# Mutating a minibinder against a cichlid interferon

The target is an interferon a3-like protein from the cichlid fish Simochromis diagramma, and the sequence used here may be just one domain of it. The binding site is mostly helical, with nonpolar side chains bordered by polar and charged ones and a short loop at one end.

Target sequence: MPLQDEDKLAFIVQILEEVAALFEEHRSSAPWEENTVENFLNIVNKQAEELRSCIGSHSYTTQKVQRRTEMYFKRLSNEILKKNGYSAEAWETIRNITKDHLSQCGFLVNSLGNAH

Starting binder sequence: NKIIESILSALKILYVKGGPETRKIAKEFIEEVLELIENGESDEEVLEIFLKFLLFIFDSLSKDKKN

This is the structural model for those sequences.
């Protein structure tokens, strides 16, 4: 039986918020059109806001999980973006990594619909 | 449902401003979302299409590169 549904949703919200912050950092260095990046960030932030409004105000990730996730994304920023000079290749690596994280969230959502 | 409305709003922007491939995929996705609304939506179905949408925008991001 998977974790409580609101806990999984709260984790997804945190992931979206961290992704938005990561892509906002030095975003003018990204290899994608500026308007496309802005639209992407607006969409991600809006979706995170809407999803958060669907869960109760007391349904957040624990401080321990929140801190671990924050540290992980800070490591991604430092080790992939900053260390590689915010190159186009570094940005594409970040996009693939964050896409994989969202795919893993998709697996979590599928488990929500399976009460076994 | 606010999440569904937000997805449709974003898809309309991508349809209007996107290139040919993005526009075609956005149209197909809009049709999928509208079908979900017509048949009645569950929380699971909303989240599933929400995550599919997010993966789609990650792919669409890479299609508009600078010179």
């Amino acid at each position: 039986m998977p974790l409580q549904d609101e806990d999984k949703l709260a984790f997804i919200v945190q992931i979206l918020e961290e992704v938005a912050a990561l892509f906002e950092e030095h975003r003018s260095s990204a290899p994608w059109e500026e308007n496309t990046v802005e639209n992407f960030l607006n969409i991600v932030n809006k979706q995170a806001e809407e999803l958060r409004s669907c869960i109760g105000s007391h349904s957040y990730t624990t401080q321990k999980v929140q801190r671990r996730t924050e540290m992980y994304f800070k490591r991604l920023s430092n080790e992939i973006l900053k260390k590689n000079g915010y190159s186009a290749e570094a940005w594409e690596t970040i996009r693939n990594i964050t896409k994989d994280h969202l795919s893993q969230c998709g697996f979590l959502v599928n488990s929500l619909g399976n009460a076994h | 449902n606010k999440i569904i409305e937000s997805i449709l709003s974003a898809l309309k922007i991508l349809y209007v401003k996107g290139g040919p491939e993005t526009r075609k995929i956005a149209k197909e996705f809009i049709e999928e979302v509208l079908e979900l609304i017509e048949n009645g939506e569950s929380d699971e179905e909303v989240l599933e299409i929400f995550l599919k949408f997010l993966l789609f925008i990650f792919d669409s991001l890479s299609k508009d590169k600078k010179n």

The binder is a 67-residue minibinder that meets the target with its first and third helices and its C-terminal tail. Every structure and binding effect described here is predicted by computation, and none has been measured. In each round, a script mutates the best design so far, and the variant is compared with that design. Mutated residues always belong to the binder.

## Round 1: Lys2→Arg and Phe58→Ile

Lys2, in the first helix, only grazes target Glu50. Phe58, in the third, fills a pocket formed by target Val19, Phe23, Phe40, Thr98, Lys99 and Leu102.

Predicted binding is about the same, so the starting design stays. Arg2 is as peripheral as the lysine. Ile58 keeps target Phe40, Thr98 and Lys99 but no longer reaches Val19, Phe23 or Leu102, which suggests that the pocket can accept a smaller nonpolar group.

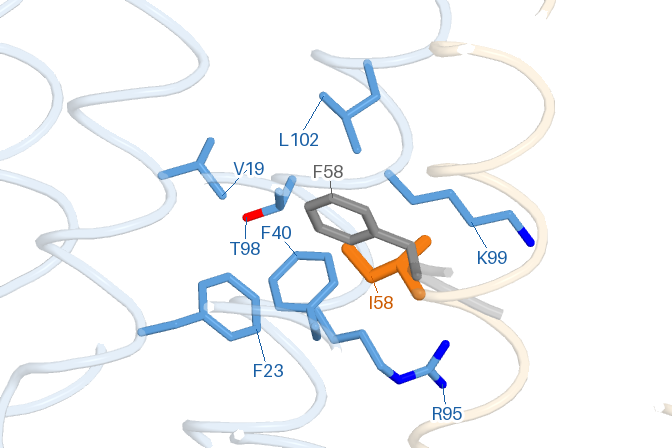
Phe58→Ile, with the old side chain in gray, the new one in orange and target residues, including Phe23, Phe40 and Leu102, in blue. Each close-up shows one of several predicted models, with close polar atoms joined by dashes; the text follows the consensus of the predictions, so the two can differ.

## Round 2: Ile3→Thr and Ile57→Glu

Ile3 rests against target Leu51 and Cys54, while Ile57, in the third helix, lies on target Phe40 and Ile43.

The variant underperforms in silico and is dropped. The model cannot place it reliably. Both mutations bring polar groups to nonpolar surfaces, and burying the glutamate's charge could be especially costly.

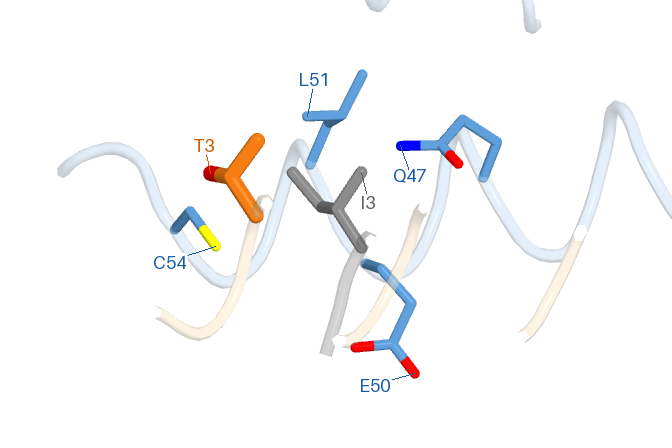
Ile3→Thr beside target Gln47, Glu50, Leu51 and Cys54.

## Round 3: Ile13→Ser and Phe58→Arg

Ile13, in the first helix, has no consistent partner on the target. Phe58 occupies the pocket by target Phe23 and Phe40.

By the model, this pair is less likely to bind, and it is discarded. No dependable pose emerges. Arginine is the likelier culprit, since it brings positive charge to a largely nonpolar pocket flanked by target Arg95 and Lys99.

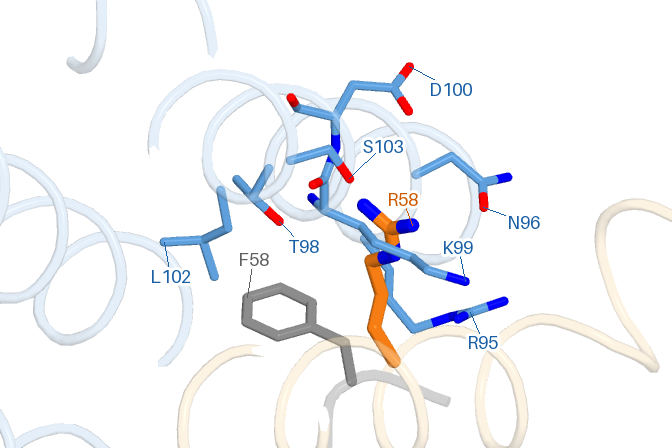
Phe58→Arg, laid onto the earlier design's pose, near target Arg95, Lys99 and Leu102.

## Round 4: Leu54→Arg and Lys65→Met

Leu54 sits mid-interface against target Leu16 and Leu102. Lys65, in the tail, brushes target Pro31, Trp32, Glu33 and Glu92.

Binding is predicted to be worse, leaving the starting design in place. The pose is uncertain, but a long, charged side chain probably fits poorly between the target's leucines.

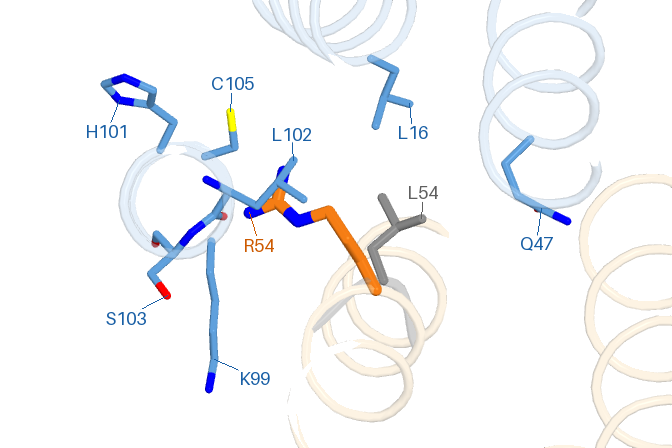
Leu54→Arg, overlaid on the earlier design's pose, with target Leu16, Lys99 and Leu102.

## Round 5: Leu51→Phe and Phe58→Leu

Binder Leu51, in the third helix, touches target Cys105 and Val109. Phe58 is still in its pocket.

The modelled interface improves, and this becomes the best design so far. Phe51 keeps the old contacts and extends to target Ile12, Leu16, Leu102 and Gly106. Leu58 holds on to target Phe23 and Phe40 while giving up Val19 and Leu102. The new ring plausibly fills space that leucine left empty, although the two mutations are not tested separately.

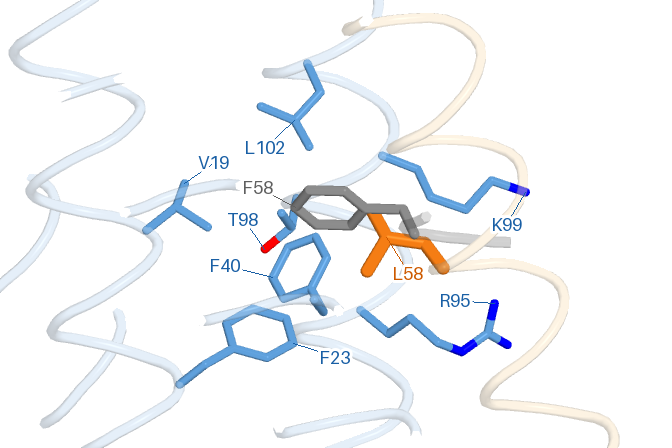
Phe58→Leu among target Val19, Phe23, Phe40 and Leu102.

## Round 6: Leu47→Ile and Ile57→Leu

In the current model, binder Leu47 lies against target Leu51 and Val109, and Ile57 against target Phe40.

The prediction hardly moves, and neither mutation is kept. Ile47 loses target Leu51, while Leu57 picks up target Ile43. These swaps preserve size and nonpolar character, which may be why the pair is tolerated.

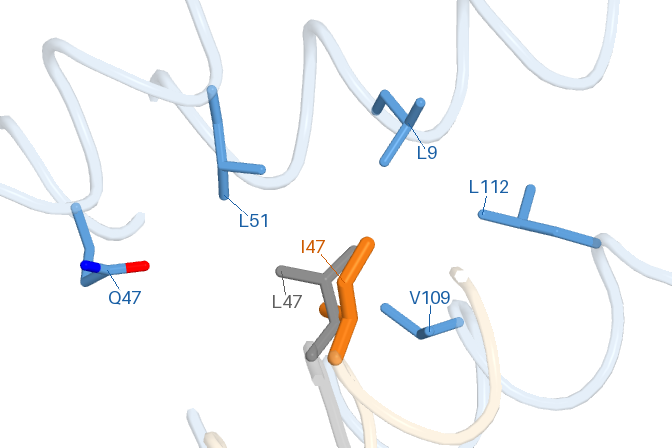
Leu47→Ile with target Leu9, Leu51 and Val109.

## Round 7: Leu47→Ile and Lys66→Arg

Binder Leu47 has the same partners as before. Lys66, in the tail, hydrogen-bonds to the backbone of target Ser28, Ala30 and Pro31, leans on Trp32 and forms a salt bridge with Glu34.

This variant is predicted to bind worse and is set aside. It has no reliable pose. Since Ile47 was tolerated in round 6, suspicion falls on Arg66, whose broad, flat tip may not fit where lysine's compact amine meets the target backbone.

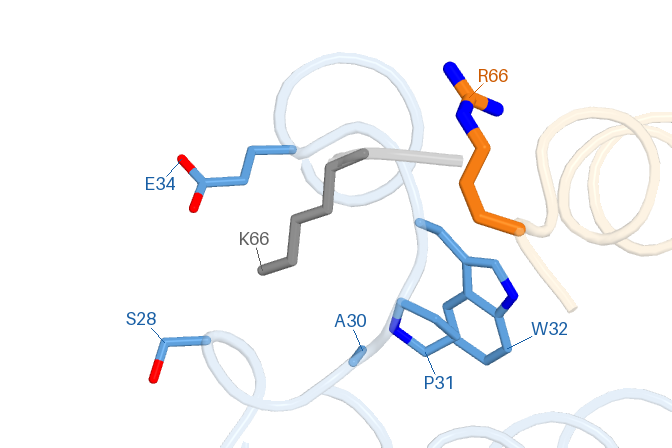
Lys66→Arg, placed on the earlier design's pose, beside target Ser28, Ala30, Pro31, Trp32 and Glu34.

## Round 8: Ile13→Phe

Ile13 now makes only glancing contact with target Asn39.

The mutant outperforms in silico by a wide margin and becomes the best design so far. Phe13 lies against target Asn35, binder Ser6 and Ile7 gain contact with target Ile43, and binder Leu47 meets target Gln47. This mutation stands alone, so it earns the credit. The larger ring may bridge a gap and help seat the first helix.

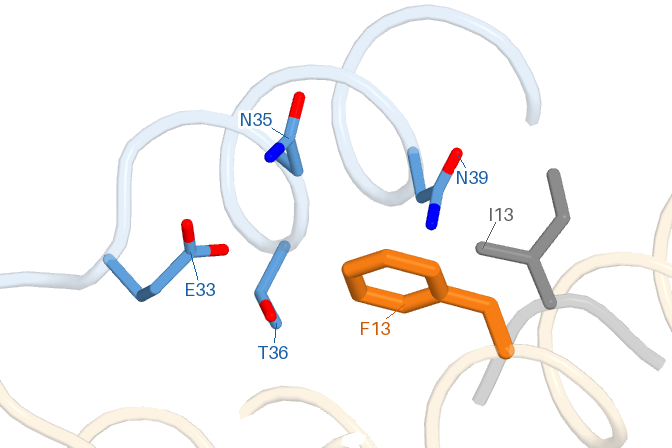
Ile13→Phe near target Asn35, Thr36 and Asn39.

## Round 9: Leu47→Phe

Binder Leu47 is nestled among target Gln47, Leu51 and Val109.

The modelled interface deteriorates sharply, so leucine stays. Phe47 reaches target Leu9 but loses Gln47. In the first helix, Ile3 leaves target Lys46 and Gln47, and Ser6 shifts from target Ile43 to Glu50. The ring may be too bulky for a spot that accommodates leucine or isoleucine.

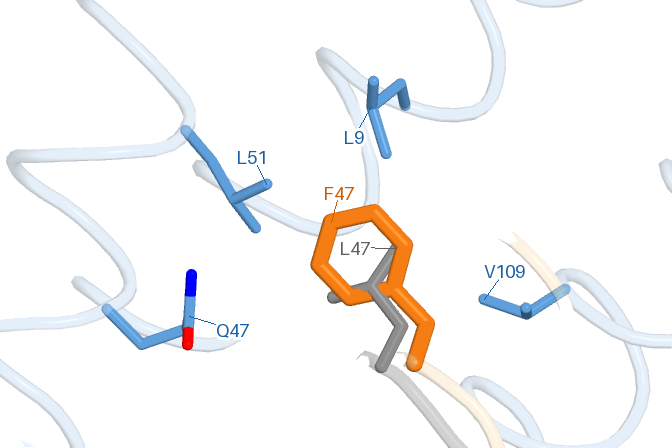
Leu47→Phe among target Leu9, Gln47, Leu51 and Val109.

## Round 10: Glu44→Lys and Ser62→Ala

These residues lie toward opposite ends of the third helix. Glu44 skims target Val109, Asn110 and Gly113, and Ser62 skims target Glu92 and Arg95.

The model finds the variant more likely to bind, and both mutations are carried forward. Lys44 lies along target Val109 and Asn110 and hydrogen-bonds to the backbone of Asn110 and Leu112. Lysine can donate hydrogen bonds to backbone carbonyls, which glutamate normally cannot. Ala62 remains peripheral, though it may contribute by favoring a helix.

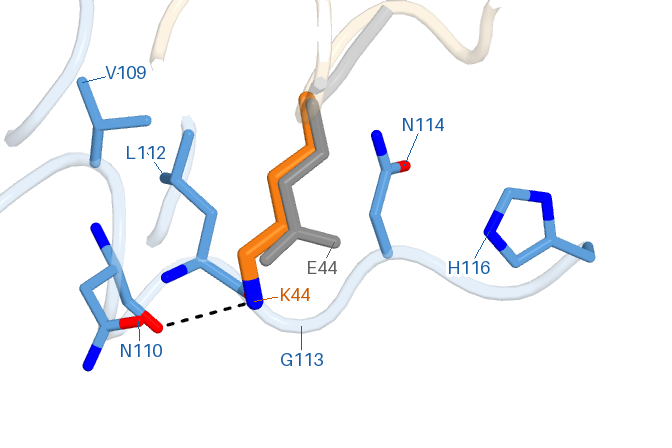
Glu44→Lys next to target Val109, Asn110 and Leu112.

## Round 11: Phe50→Tyr and Asp59→Asn

Binder Phe50 is enclosed by target Leu16, Ile43, Val44 and Gln47. Further along the helix, Asp59 forms a salt bridge with target Lys99.

Predicted binding is far worse, and the pair is rejected. Tyr50 hydrogen-bonds to the backbone of target Ile43 but loses Leu16 and Val44. Asn59 keeps a hydrogen bond to target Lys99 without the charge pairing. Either the lost nonpolar contact or the lost charge could be responsible.

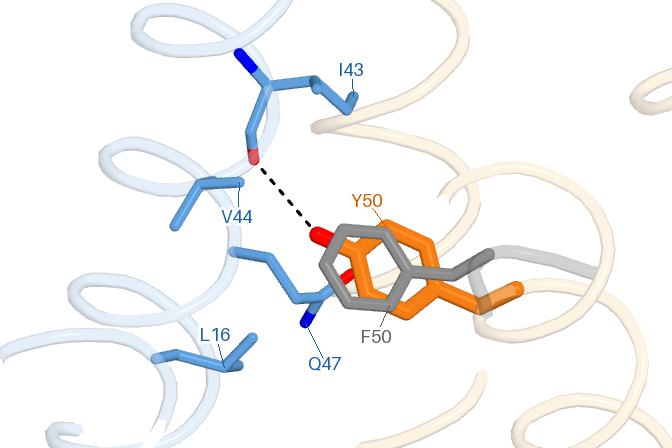
Phe50→Tyr with target Leu16, Ile43, Val44 and Gln47.

## Round 12: Asn1→Val and Glu45→Gln

Neither Asn1, at the N-terminus, nor Glu45, in the third helix, has a steady contact with the target.

The variant underperforms in silico and is not kept. The new residues also stay clear of the target, so contacts do not explain the result.

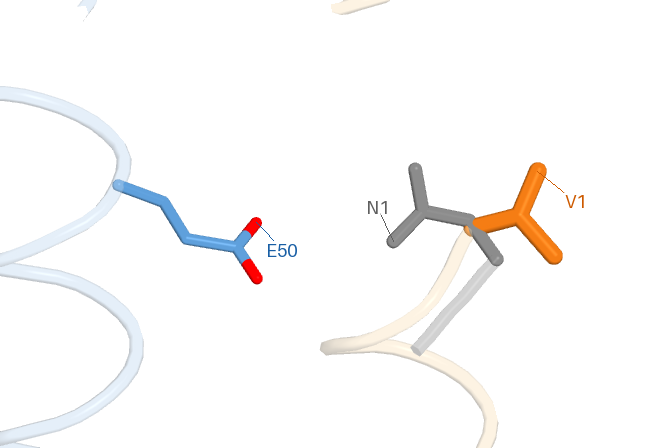
Asn1→Val, shown with target Glu50.

## Round 13: Leu55→Asp and Lys65→Pro

Leu55, in the third helix, rests on target Lys99, Leu102 and Ser103. Lys65 now forms a salt bridge with target Glu92.

This design is predicted to bind better and takes over as the best design so far. Asp55 trades the leucine's contacts for a salt bridge with target Lys99, which binder Asp59 also engages. Pro65 gives up its predecessor's salt bridge and lightly touches target Pro31, Trp32 and Glu33. The gain could come from the new charge pair, a stiffer tail or both.

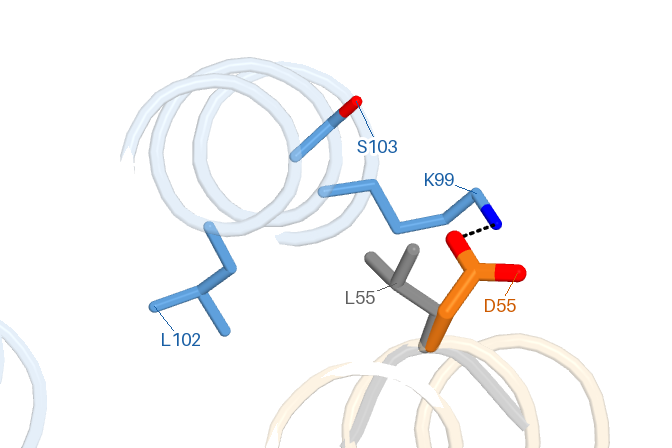
Leu55→Asp beside target Lys99, Leu102 and Ser103.

## Round 14: Ile7→Met and Asp55→Trp

Ile7, in the first helix, touches target Ile43, and Asp55 pairs with target Lys99.

By the model, binding becomes much less likely, so both mutations are dropped. Met7 has no steady target contact, and Trp55 lies against target Lys99 with no salt bridge. Binder Ile57 also loses target Thr36 and Asn39. The lost charge pair, the ring's bulk and a looser first helix are all possible causes.

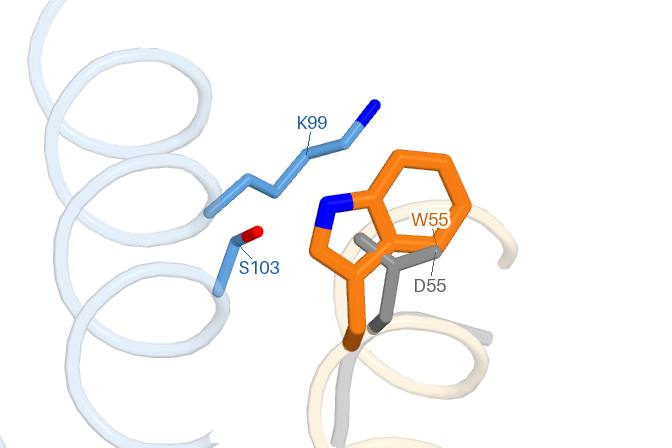
Asp55→Trp near target Lys99 and Ser103.

## Round 15: Ile57→Asn and Ala62→Gln

Ile57 covers target Thr36, Asn39 and Phe40, while Ala62 sits at the rim by target Glu92 and Arg95.

The variant falls far behind in silico and is discarded. The model finds no convincing pose. As in round 2, a polar residue replaces Ile57, suggesting that target Phe40 needs a nonpolar neighbor, though each test includes a second mutation.

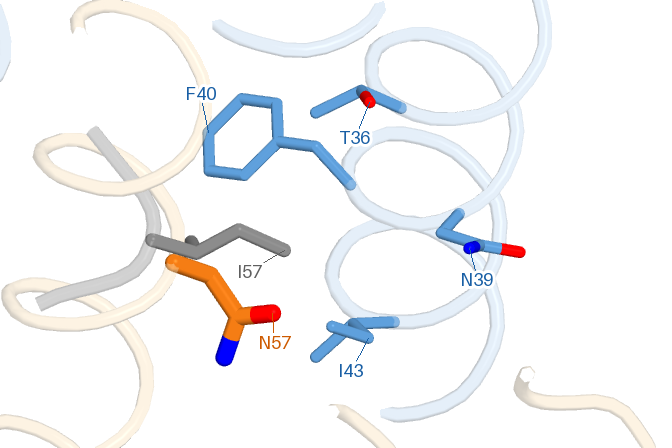
Ile57→Asn with target Thr36, Asn39, Phe40 and Ile43.

## Round 16: Lys2→Arg and Ala10→Arg

In the first helix, Lys2 grazes target Lys46 and Ala10 sits against target Asn39.

The modelled interface deteriorates, and the best design so far stands. Arg2 forms a salt bridge with target Glu50, and Arg10 hydrogen-bonds to target Asn42 and lies on Ile43 and Lys46. Despite these additions, binder Ile3 and Ser6 change partners, hinting that the long Arg10 displaces the helix.

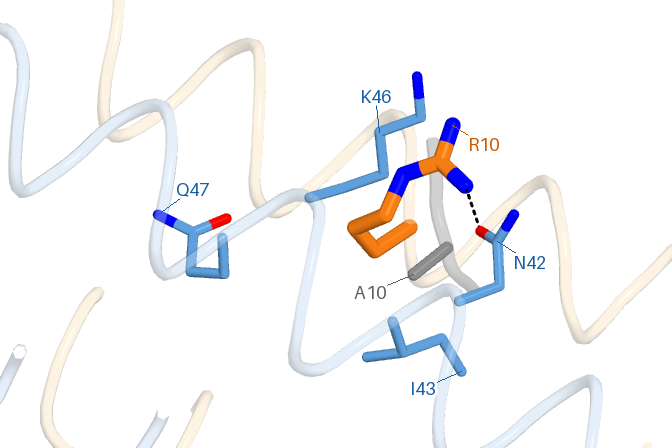
Ala10→Arg, with the old binder laid onto the new pose, near target Asn42, Ile43 and Lys46.

## Round 17: Ile7→Val and Asp64→Asn

Ile7 contacts target Ile43, and Asp64, in the tail, only brushes target Glu33.

The pair is predicted to bind much worse and is rejected. Asn64 makes a backbone-to-backbone hydrogen bond with target Glu33, but Val7 loses Ile43 and scarcely reaches Gln47. Methionine also lost this contact, so isoleucine's particular shape may matter.

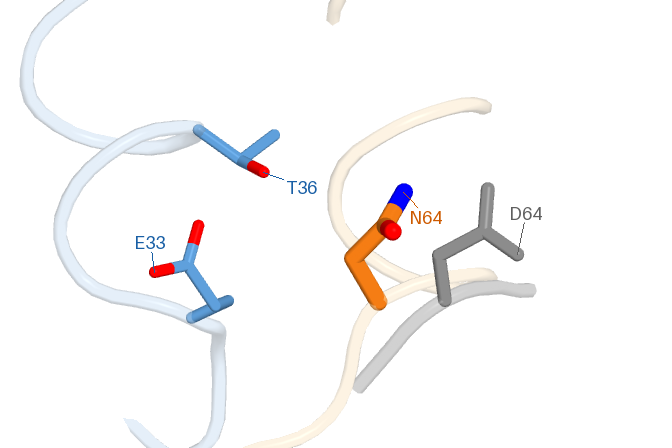
Asp64→Asn beside target Glu33 and Thr36.

## Round 18: Phe13→Leu and Phe51→Tyr

Phe13 lies on target Asn35. Phe51 fills the hollow lined by target Ile12, Leu16, Leu102, Cys105, Gly106 and Val109.

The model rates this variant far less likely to bind, and it is not kept. Its pose is unresolved. Leucine removes the ring that helped in round 8, and tyrosine brings a hydroxyl into a nonpolar hollow, so either could be at fault.

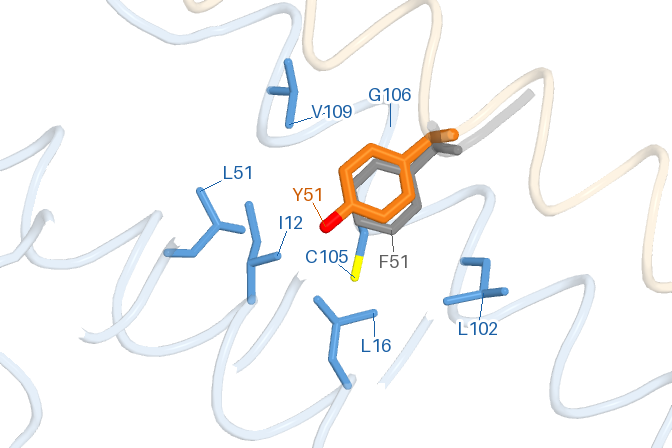
Phe51→Tyr among target Ile12, Leu16, Leu102, Cys105 and Val109.

## The final design

The best design overall comes from round 13. It carries Ile13→Phe, Glu44→Lys, Leu51→Phe, Leu55→Asp, Phe58→Leu, Ser62→Ala and Lys65→Pro. It is predicted to bind far better than the starting design, with a confidently modelled interface.

Final binder sequence: NKIIESILSALKFLYVKGGPETRKIAKEFIEEVLELIENGESDKEVLEIFFKFLDFILDSLAKDPKN

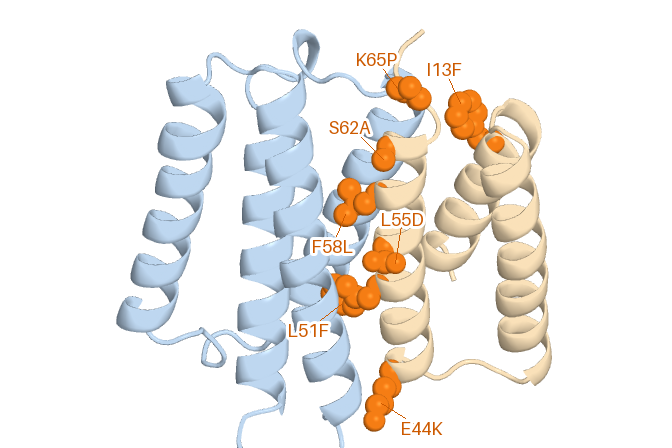
The whole final complex, with the target in pale blue, the binder in pale orange and side chains that differ from the start as orange spheres.

## What this target wants from a binder

The predictions favor a nonpolar face on the binder's third helix. Phe50, Phe51 and Leu54 cover the surface around target Leu16, Val44 and Leu102, while Ile57, Leu58 and Leu61 continue past target Phe40 toward Trp32. Position 47 suits a medium aliphatic side chain. On the first helix, the favored residues are Ile7 against target Ile43, a small Ala10 and an aromatic Phe13 by target Asn35.

Charge is favored at the edges, where it has specific partners. Binder Asp55 and Asp59 face target Lys99, and binder Lys44 and Lys66 meet target backbone at opposite ends of the site.

The predictions argue against polar or charged groups in the nonpolar face, including tyrosine at positions 50 and 51, and against extra bulk at positions 10 and 47. Most of this evidence comes from paired mutations, so the clearest single-position lessons are to place phenylalanine at binder position 13 and avoid it at position 47.